How can a nanobody grip a surface that mixes positively charged arginines, exposed backbone and greasy side chains? Each calls for different chemistry, and this site on a DUF6968 family protein from Burkholderiales presents them side by side.

Target sequence: MPRTALRRIIAKRTYDLAAESGTGSRPVTLAISEPQREPGSGSYRCFYRIAGLQYPVLRYAAGADAVQALLLATVNAASLLYTSDEWKQGRLTQHGSRNLDLPAISRVFGEAVPDKTLELVV

Starting nanobody: EVQLVESGGGLVQPGGSLRLSCTASGMDFLTDGIGWYRQAPGNQRELAATIGNFFYKKYADSVKGRFTISRDKNTVYLQMNSLKPEDTAVYYCHLRKQGDDGDETDYWGQGTQVTVSS

Computed backbone of the complex, before any changes:
């Protein structure tokens, strides 16, 4: 079955991406799908889609229940956007701000922090 | 390029312990799942334990309470306590990578033998 045909989008947001030339802007969209239980495993998957950057992204976060999967999908989407070259270059904004209004994420992933979700604070 | 380097198998008496490790190059620790499958002679490969996002761990019912999966960056560990003869198998490190198109690709290590016998 097609991955996108079975997943209802439950939240969407649009950001602005300024062109590298400085002329014009284009939308970058984040869509989060309804968390669904994966057949056979009992885990939940929550897909998120980011379109409008250099490459389109469709990924999922897995969780023990729908709430955990949704939370982790939102955190992972935020991490992808905040680590993008577009954001680092100051071209990706929401209402003119580099604050993308997503869950704060600590970028200290490189050190041994096995349960890092409790420490994902900006 | 993905590479999985396993270690830690061996021979142990019932009730003993072993710790497996697997170092995965090319892993995205935010999105990829990594863990261990095992295959006893004559059986299909089955999940032993996996660790995905920071919160999510999953164990086969047969190992709950005895096995603990953990991860330090791109190295995953399987602590196996209270080992039983039925835990005898080849243990394979498994990495499930997500592509940017929603597709999944599975990568497997070469396997490490765990033998539990008197």
């Amino acid at each position: 079955m097609p991955r996108t045909a079975l997943r209802r989008i439950i939240a969407k947001r649009t950001y602005d991406l300024a062109a590298e030339s400085g002329t014009g802007s284009r939308p970058v969209t984040l869509a989060i799908s309804e968390p669904q239980r994966e057949p056979g495993s009992g885990s939940y998957r929550c897909f998120y889609r980011i379109a409008g950057l250099q490459y389109p992204v469709l990924r999922y976060a897995a969780g023990a229940d729908a709430v955990q999967a949704l939370l982790l999908a939102t955190v992972n989407a935020a991490s992808l956007l905040y680590t993008s070259d577009e954001w680092k270059q100051g071209r990706l904004t929401q209402h003119g701000s580099r604050n993308l209004d997503l869950p704060a994420i600590s970028r200290v992933f490189g050190e041994a922090v096995p349960d890092k979700t409790l420490e994902l604070v900006v | 390029e993905v590479q999985l380097v396993e270690s830690g198998g061996g021979l142990v008496q019932p009730g003993g312990s072993l710790r497996l490790s697997c170092t995965a190059s090319g892993m995205d620790f935010l999105t990829d799942g990594i863990g261990w499958y095992r295959q006893a002679p004559g059986n299909q490969r089955e999940l032993a334990a996996t660790i995905g996002n920071f919160f999510y761990k999953k164990y086969a019912d047969s190992v709950k309470g005895r096995f603990t999966i953990s991860r330090d960056k791109n190295t995953v560990y399987l602590q196996m306590n209270s080992l039983k003869p039925e835990d005898t198998a080849v243990y394979y490190c498994h990495l499930r990578k997500q592509g940017d198109d929603g597709d999944e690709t599975d990568y497997w290590g070469q396997g490490t033998q765990v033998t539990v016998s008197s």

Every structure and effect described here comes from a model's assessment of the interface, and none is measured. Residues are numbered sequentially along each chain, without an antibody numbering scheme. All swaps are in the binder, and each round is built on and compared with the best design so far.

## Round 1: Y56W/E104Y

What happens when Y56W/E104Y places large aromatic rings in CDR2 and CDR3?

Prediction: The variant is a poorer predicted binder. Binder Y56 originally rests against target S43, A62, G63 and A64, while binder E104 forms a salt bridge with target R45 and a hydrogen bond with target Y60. The model cannot place the variant reliably, and either swap could be responsible.

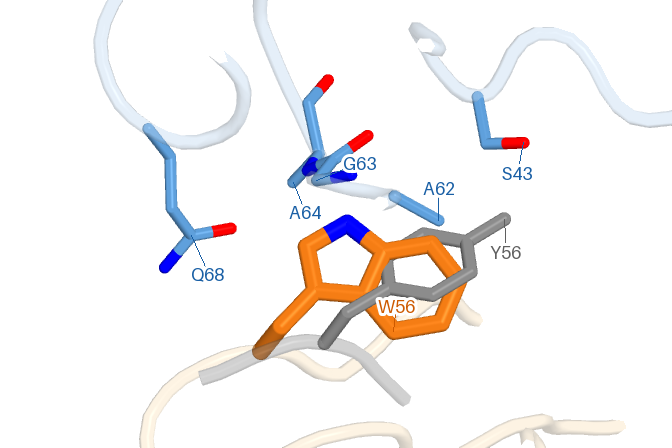
Y56W is shown near target S43, A62, G63 and A64, with the old side chain gray, the new one orange and target residues blue. In every panel, a dashed line is a polar contact in that particular model; the description keeps to bonds found in a majority of the models.

## Round 2: Y56K

How does Y56K, a flexible cation in CDR2, compare with tyrosine?

Prediction: Predicted binding is reduced, and the new pose is uncertain. A flat ring probably suits the small residues of target A62, G63 and A64 better than a charged chain does.

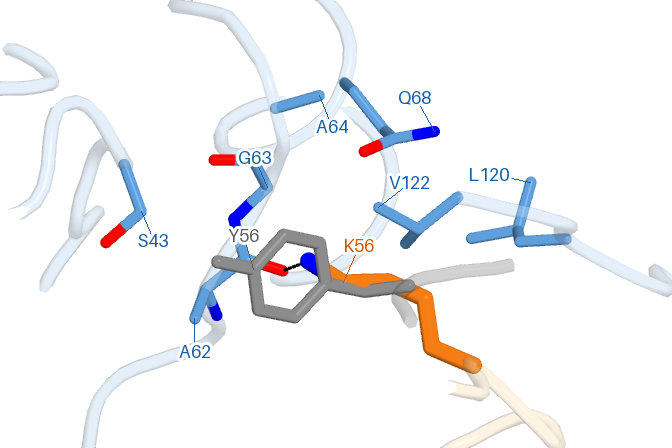
Y56K is shown with target S43, A62, G63, A64 and Q68.

## Round 3: F55N/E104Y

What follows from F55N/E104Y, which removes a ring from CDR2 and adds one to CDR3?

Prediction: This is a predicted loss. Binder F55 had made hydrophobic contact with L72 on a target helix, a job for which asparagine is poorly suited, and tyrosine cannot keep the salt bridge to target R45. No dependable pose emerges, and the two effects cannot be separated.

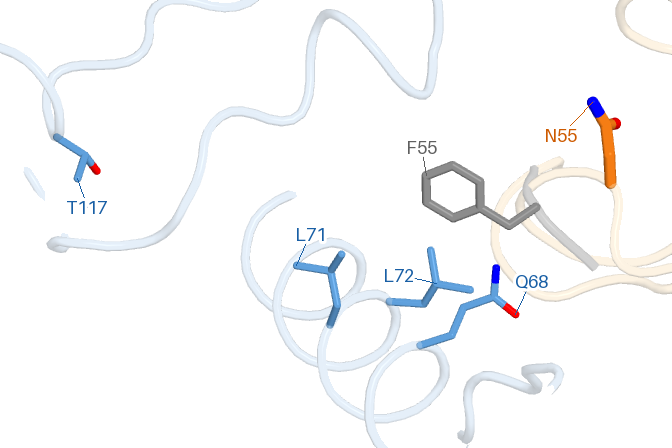
F55N is shown with target Q68, L71, L72 and T117.

## Round 4: Y56G/D103E

Y56G/D103E deletes a CDR2 side chain and lengthens a CDR3 acid. What is the effect?

Prediction: The design is predicted to bind more weakly, with no clear placement. Binder D103 had no lasting target contact, so losing the ring that covers target A62 through A64 is the likelier cause, though neither swap is tested alone.

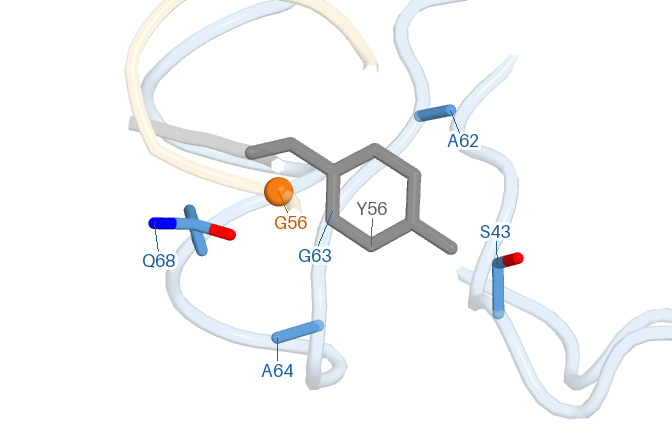
Y56G is shown with target S43, A62, G63 and A64.

## Round 5: D100W

What does D100W do by trading a CDR3 acid for a bulky ring?

Prediction: Predicted binding is improved, and D100W is carried forward. The aspartate touched target V57 and formed a salt bridge with target R59. Tryptophan gives up that bridge but lies against target V57, R59 and L80, keeping the backbone hydrogen bond to target L58.

Target R59 also gains hydrogen bonds from binder T31 and the backbone of binder Q98 and G99. Broader packing and these new polar partners plausibly outweigh the lost charge pair.

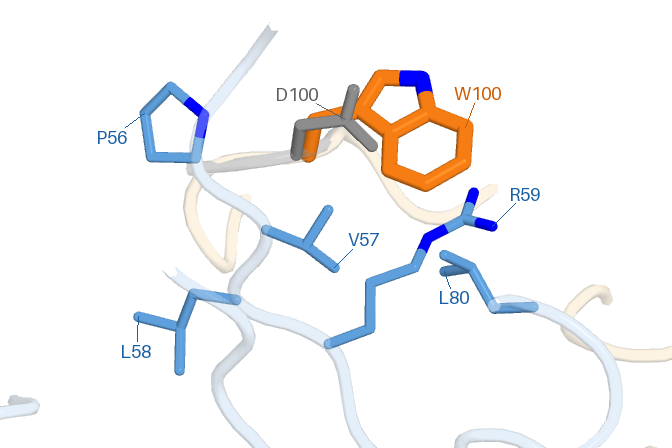
D100W is shown with target V57, L58, R59 and L80.

## Round 6: G102E/D103G

Does it matter if G102E/D103G reverses the order of glycine and acid in CDR3?

Prediction: The result is a large predicted loss. Binder G102 had a backbone hydrogen bond with target L58, and the variant finds no convincing pose. Glycine may allow the turn or close approach that this bond needs, although the paired swaps leave that unproven.

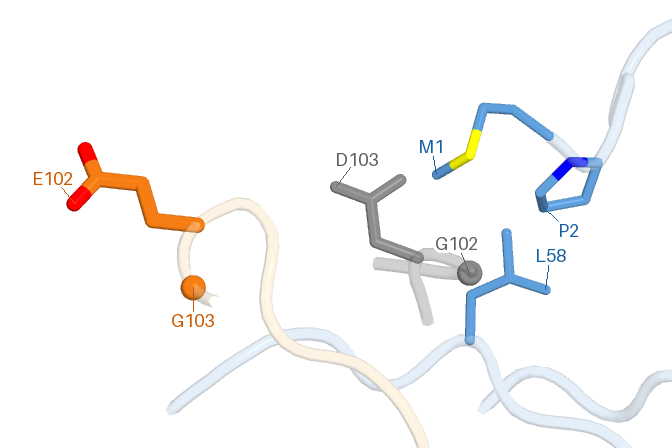
G102E/D103G is laid onto the earlier design's pose, beside target M1, P2 and L58.

## Round 7: D28F/D103S

How does the design fare when D28F/D103S removes acids from CDR1 and CDR3?

Prediction: It is a better predicted binder, and both swaps are kept. Binder D28 had paired with target R59. In a shifted pose, F28 instead lies against target V121 and hydrogen bonds to it, backbone to backbone. Binder F29 now meets target R59 and L118, and binder T31 moves its packing from target R59 to T117.

Binder position 103 makes no steady contact before or after. The contacts therefore point toward F28, but do not isolate it.

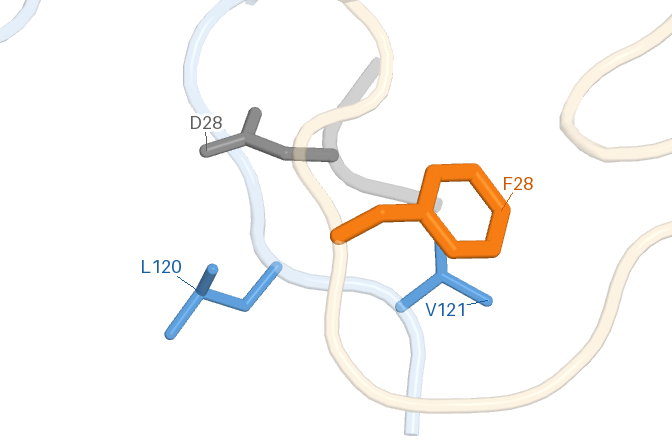
D28F is shown near target L120 and V121, with the old binder laid onto the new pose.

## Round 8: F28N

What if F28N puts a small amide at that CDR1 position?

Prediction: By the model, the variant is less likely to bind. Asparagine only grazes target R59 and V121, and the backbone bond to V121 disappears. The pose shifts, undoing the recent packing of binder F29 and T31. This suggests that the ring helps hold CDR1 along the target's C-terminal tail.

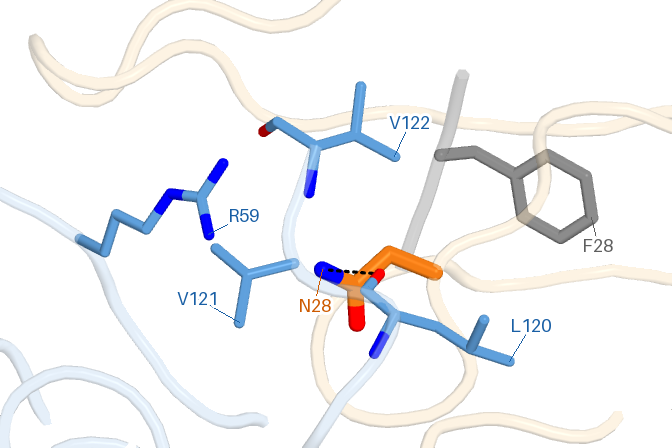
F28N is shown near target R59, L120, V121 and V122, with the old binder laid onto the new pose.

## Round 9: L30F/S103N

L30F/S103N enlarges a hydrophobic residue in CDR1 and a polar one in CDR3. What results?

Prediction: Predicted binding is reduced. Binder L30 had nestled against target E119 and V121, with a backbone hydrogen bond to E119. Phenylalanine merely brushes target V113, T117 and E119, and binder N103 finds no steady partner. A poor fit of the ring is the more plausible explanation.

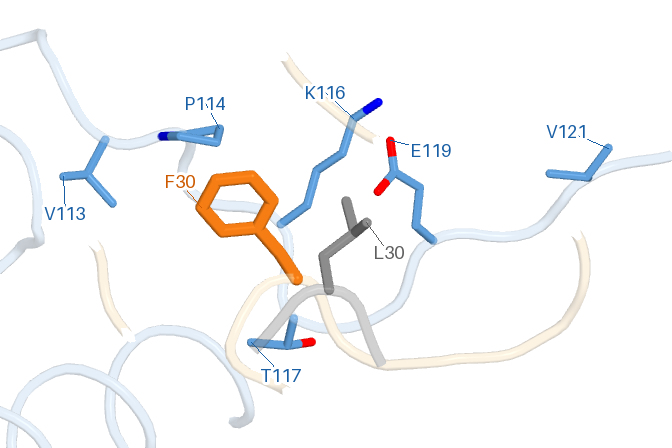
L30F is shown with target V113, T117, E119 and V121.

## Round 10: E104L

What is the effect of E104L, which makes a CDR3 acid hydrophobic?

Prediction: The design is predicted to bind far more weakly, and its pose is unresolved. Leucine can supply neither the salt bridge to target R45 nor the side-chain hydrogen bond to target Y60. Hydrophobic contact with Y60 is apparently no substitute.

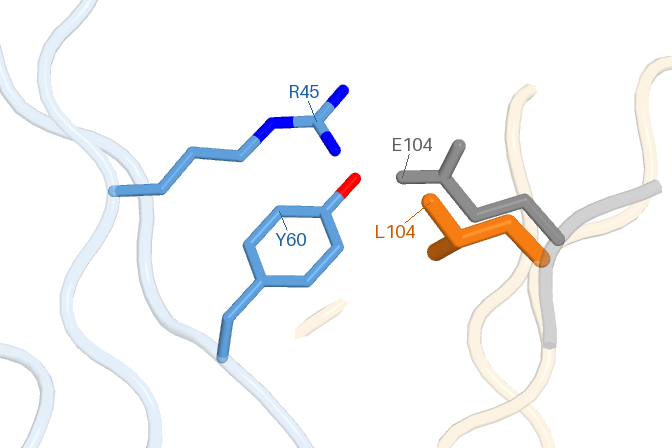
E104L is laid onto the earlier design's pose, beside target R45 and Y60.

## Round 11: L30E/D101Y

L30E/D101Y adds an acid to CDR1 and replaces one in CDR3. How does it compare?

Prediction: It gives a predicted loss. Binder E30 keeps the backbone bond to target E119, but loses leucine's packing and brings like charges together. Binder Y101 settles against target P56, V57 and L58, where aspartate hardly reached L58. The cost at position 30 may mask a benefit at 101.

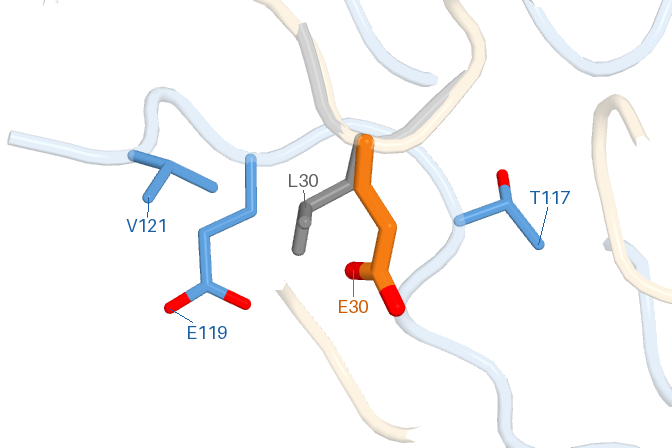
L30E is shown with target T117, E119 and V121.

## Round 12: G26F

What happens when G26F adds a ring at the start of CDR1?

Prediction: The variant is a much poorer predicted binder. Glycine only skimmed target V121 and V122, and phenylalanine holds no contact. The pose shifts, taking binder F29 off target R59 and L118, and binder T31 off target T117. Direct contacts at position 26 explain little, so glycine may matter for loop shape.

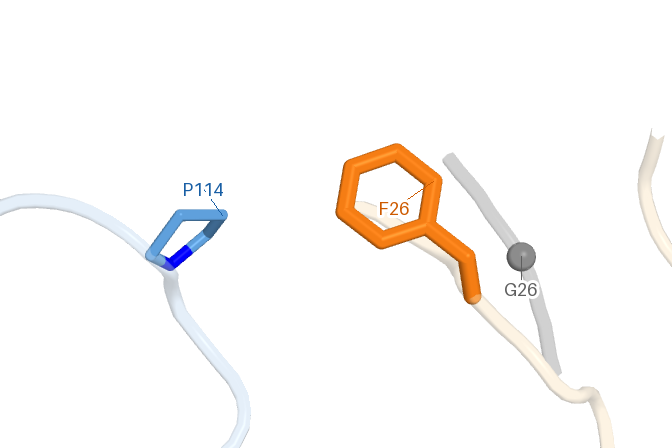
G26F is shown with target P114, with the old binder laid onto the new pose.

## Round 13: G52E/E104D

What comes of G52E/E104D, which adds an acid to CDR2 and shortens one in CDR3?

Prediction: This is a predicted gain, and both swaps are carried forward. Binder D104 retains glutamate's salt bridge to target R45, along with its hydrogen bond and packing with target Y60. Binder E52 just reaches target A62, where glycine had no steady contact. These small differences do not explain the gain or show which swap supplies it.

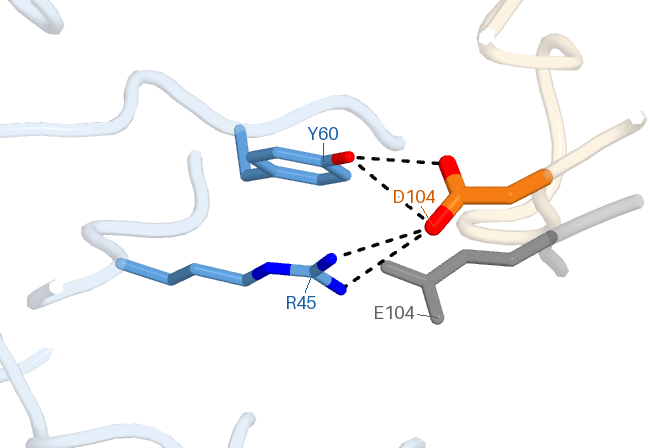
E104D is shown with target R45 and Y60.

## Round 14: D32K

How does the charge reversal D32K in CDR1 affect the design?

Prediction: Predicted binding is sharply reduced. Binder D32 had formed a salt bridge with target R59. Lysine would remove that attraction and probably repel the arginine, though the model offers no trustworthy pose to confirm it.

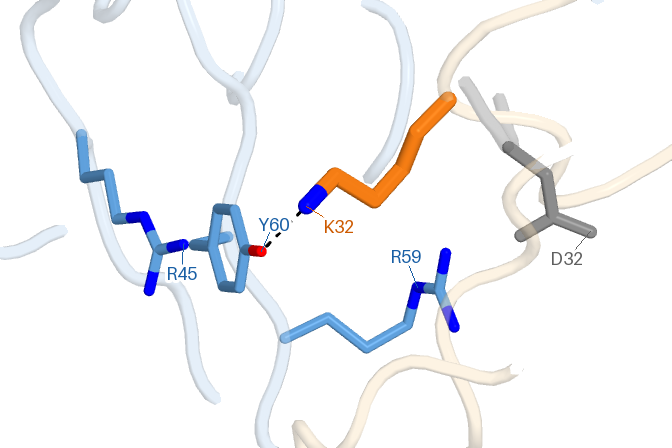
D32K is shown with target R45, R59 and Y60.

## Round 15: F29A

What if F29A trims a CDR1 ring to a methyl group?

Prediction: Predicted binding is essentially unchanged, and the swap is not kept. Since round 13, binder F29 has had only glancing contact with target R59. Alanine lightly touches target R59 and L118 through L120, while binder D101 gains a backbone bond to target L58. The ring seems dispensable in this setting.

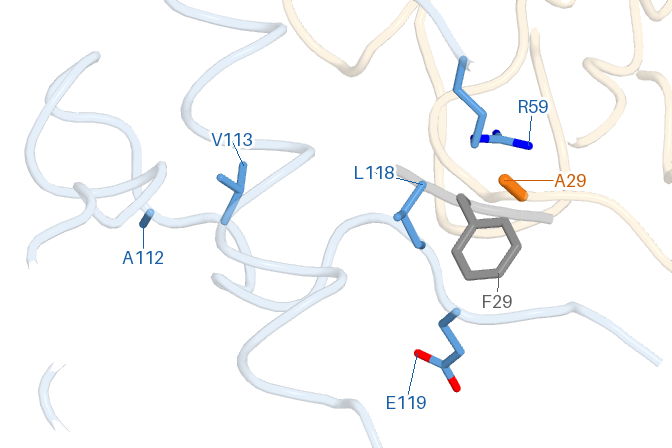
F29A is shown with target R59, V113, L118 and E119.

## Round 16: F55I

F55I exchanges a CDR2 ring for a branched aliphatic chain. What follows?

Prediction: The design is predicted to bind more tightly, and F55I is kept. Isoleucine preserves the contacts with target L72 and I105 and adds target F109, while binder F29 regains its packing against target R59. The compact branch appears to fit this helical, hydrophobic patch better.

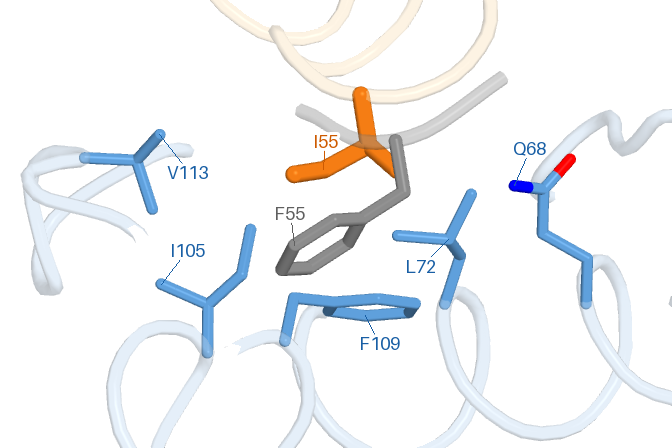
F55I is shown with target L72, I105, F109 and V113.

## Round 17: D32M

How does D32M, an uncharged replacement in CDR1, fare?

Prediction: It is a poorer predicted binder. Methionine loses the salt bridge to target R59 and finds no lasting partner. The pose shifts, and binder F28 leaves target V121. Together with the larger loss for lysine, this suggests that negative charge here helps position CDR1.

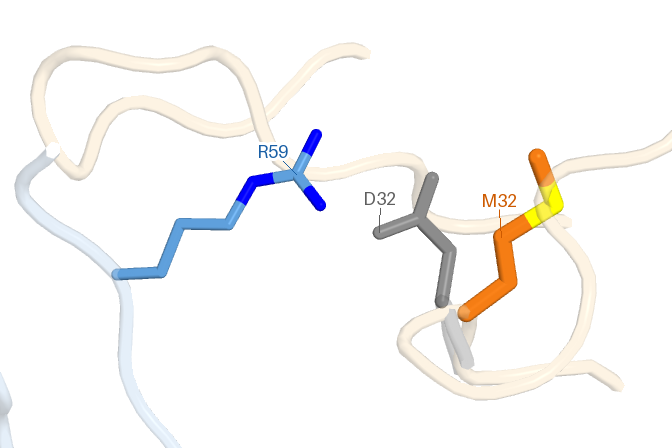
D32M is shown with target R59.

## Round 18: I55M/W100R

What does I55M/W100R do by putting long, flexible chains in CDR2 and CDR3?

Prediction: The model makes this variant less likely to bind. Binder M55 contacts target L72 and F109 but loses I105. Binder R100 keeps the backbone bond to target L58 and meets target Y55, yet gives up tryptophan's packing and sits near the like charge of target R59. The pose shifts, and binder F28 loses target V121. Either swap could contribute.

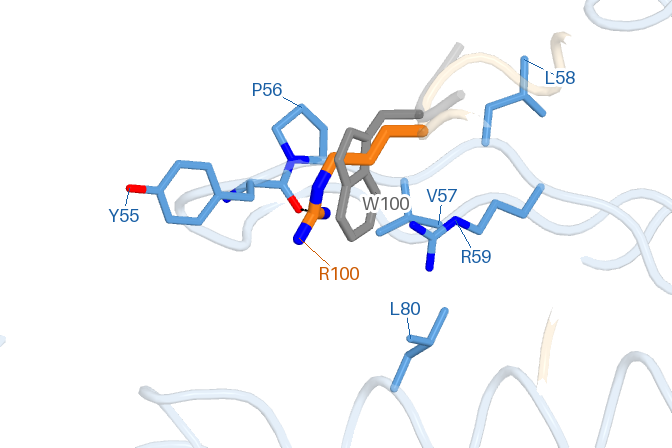
W100R is shown with target Y55, V57, L58, R59 and L80.

## Round 19: R96Y

What happens when R96Y removes a positive charge from CDR3?

Prediction: The outcome is a predicted loss. Binder R96 lies near the like charge of target R45 but hydrogen bonds to target Y60. Tyrosine bonds to R45 instead, while binder I55 loses target L72 and binder framework residue N74 loses target V121. Those lost contacts seem to outweigh any relief from repulsion.

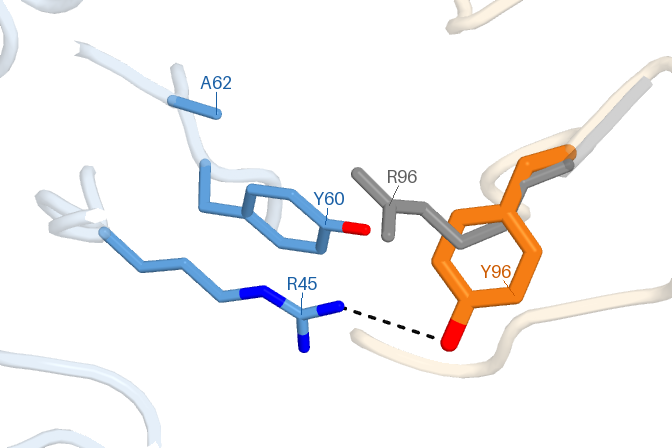
R96Y is shown with target R45, Y60 and A62.

## What the target wants

The best design overall comes from round 16 and carries D28F/G52E/F55I/D100W/D103S/E104D. It is a far better predicted binder than the start, with a confidently modelled interface.

Final sequence: EVQLVESGGGLVQPGGSLRLSCTASGMFFLTDGIGWYRQAPGNQRELAATIENFIYKKYADSVKGRFTISRDKNTVYLQMNSLKPEDTAVYYCHLRKQGWDGSDTDYWGQGTQVTVSS

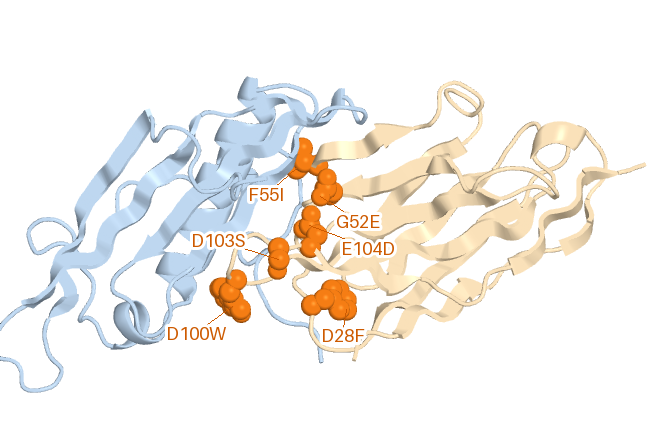
The final complex has the target in pale blue and the binder in pale orange, with side chains that differ from the start as orange spheres.

The predictions favor acids at binder positions 32 and 104, facing target R59 and R45 respectively. Around these, they favor hydrophobic side chains of particular shapes: binder W100 across target V57, R59 and L80, binder I55 against target L72, I105 and F109, and binder Y56 over target A62 through A64. Backbone pairing completes the interface, joining binder F28 and L30 to target V121 and E119, and binder W100 and G102 to target L58. A ring at binder position 28 and leucine at 30 appear to support that pairing, whereas position 29 tolerates alanine.

The predictions disfavor removing either key acid or making the hydrophobic anchors polar. They also argue against bulk at binder G26 and, less certainly, G102. New like charges near target R59 or E119 accompany losses, but charge alone is an incomplete guide: binder R96 is preferred to tyrosine despite its positive neighbor, and tryptophan at position 100 is preferred to a salt bridge.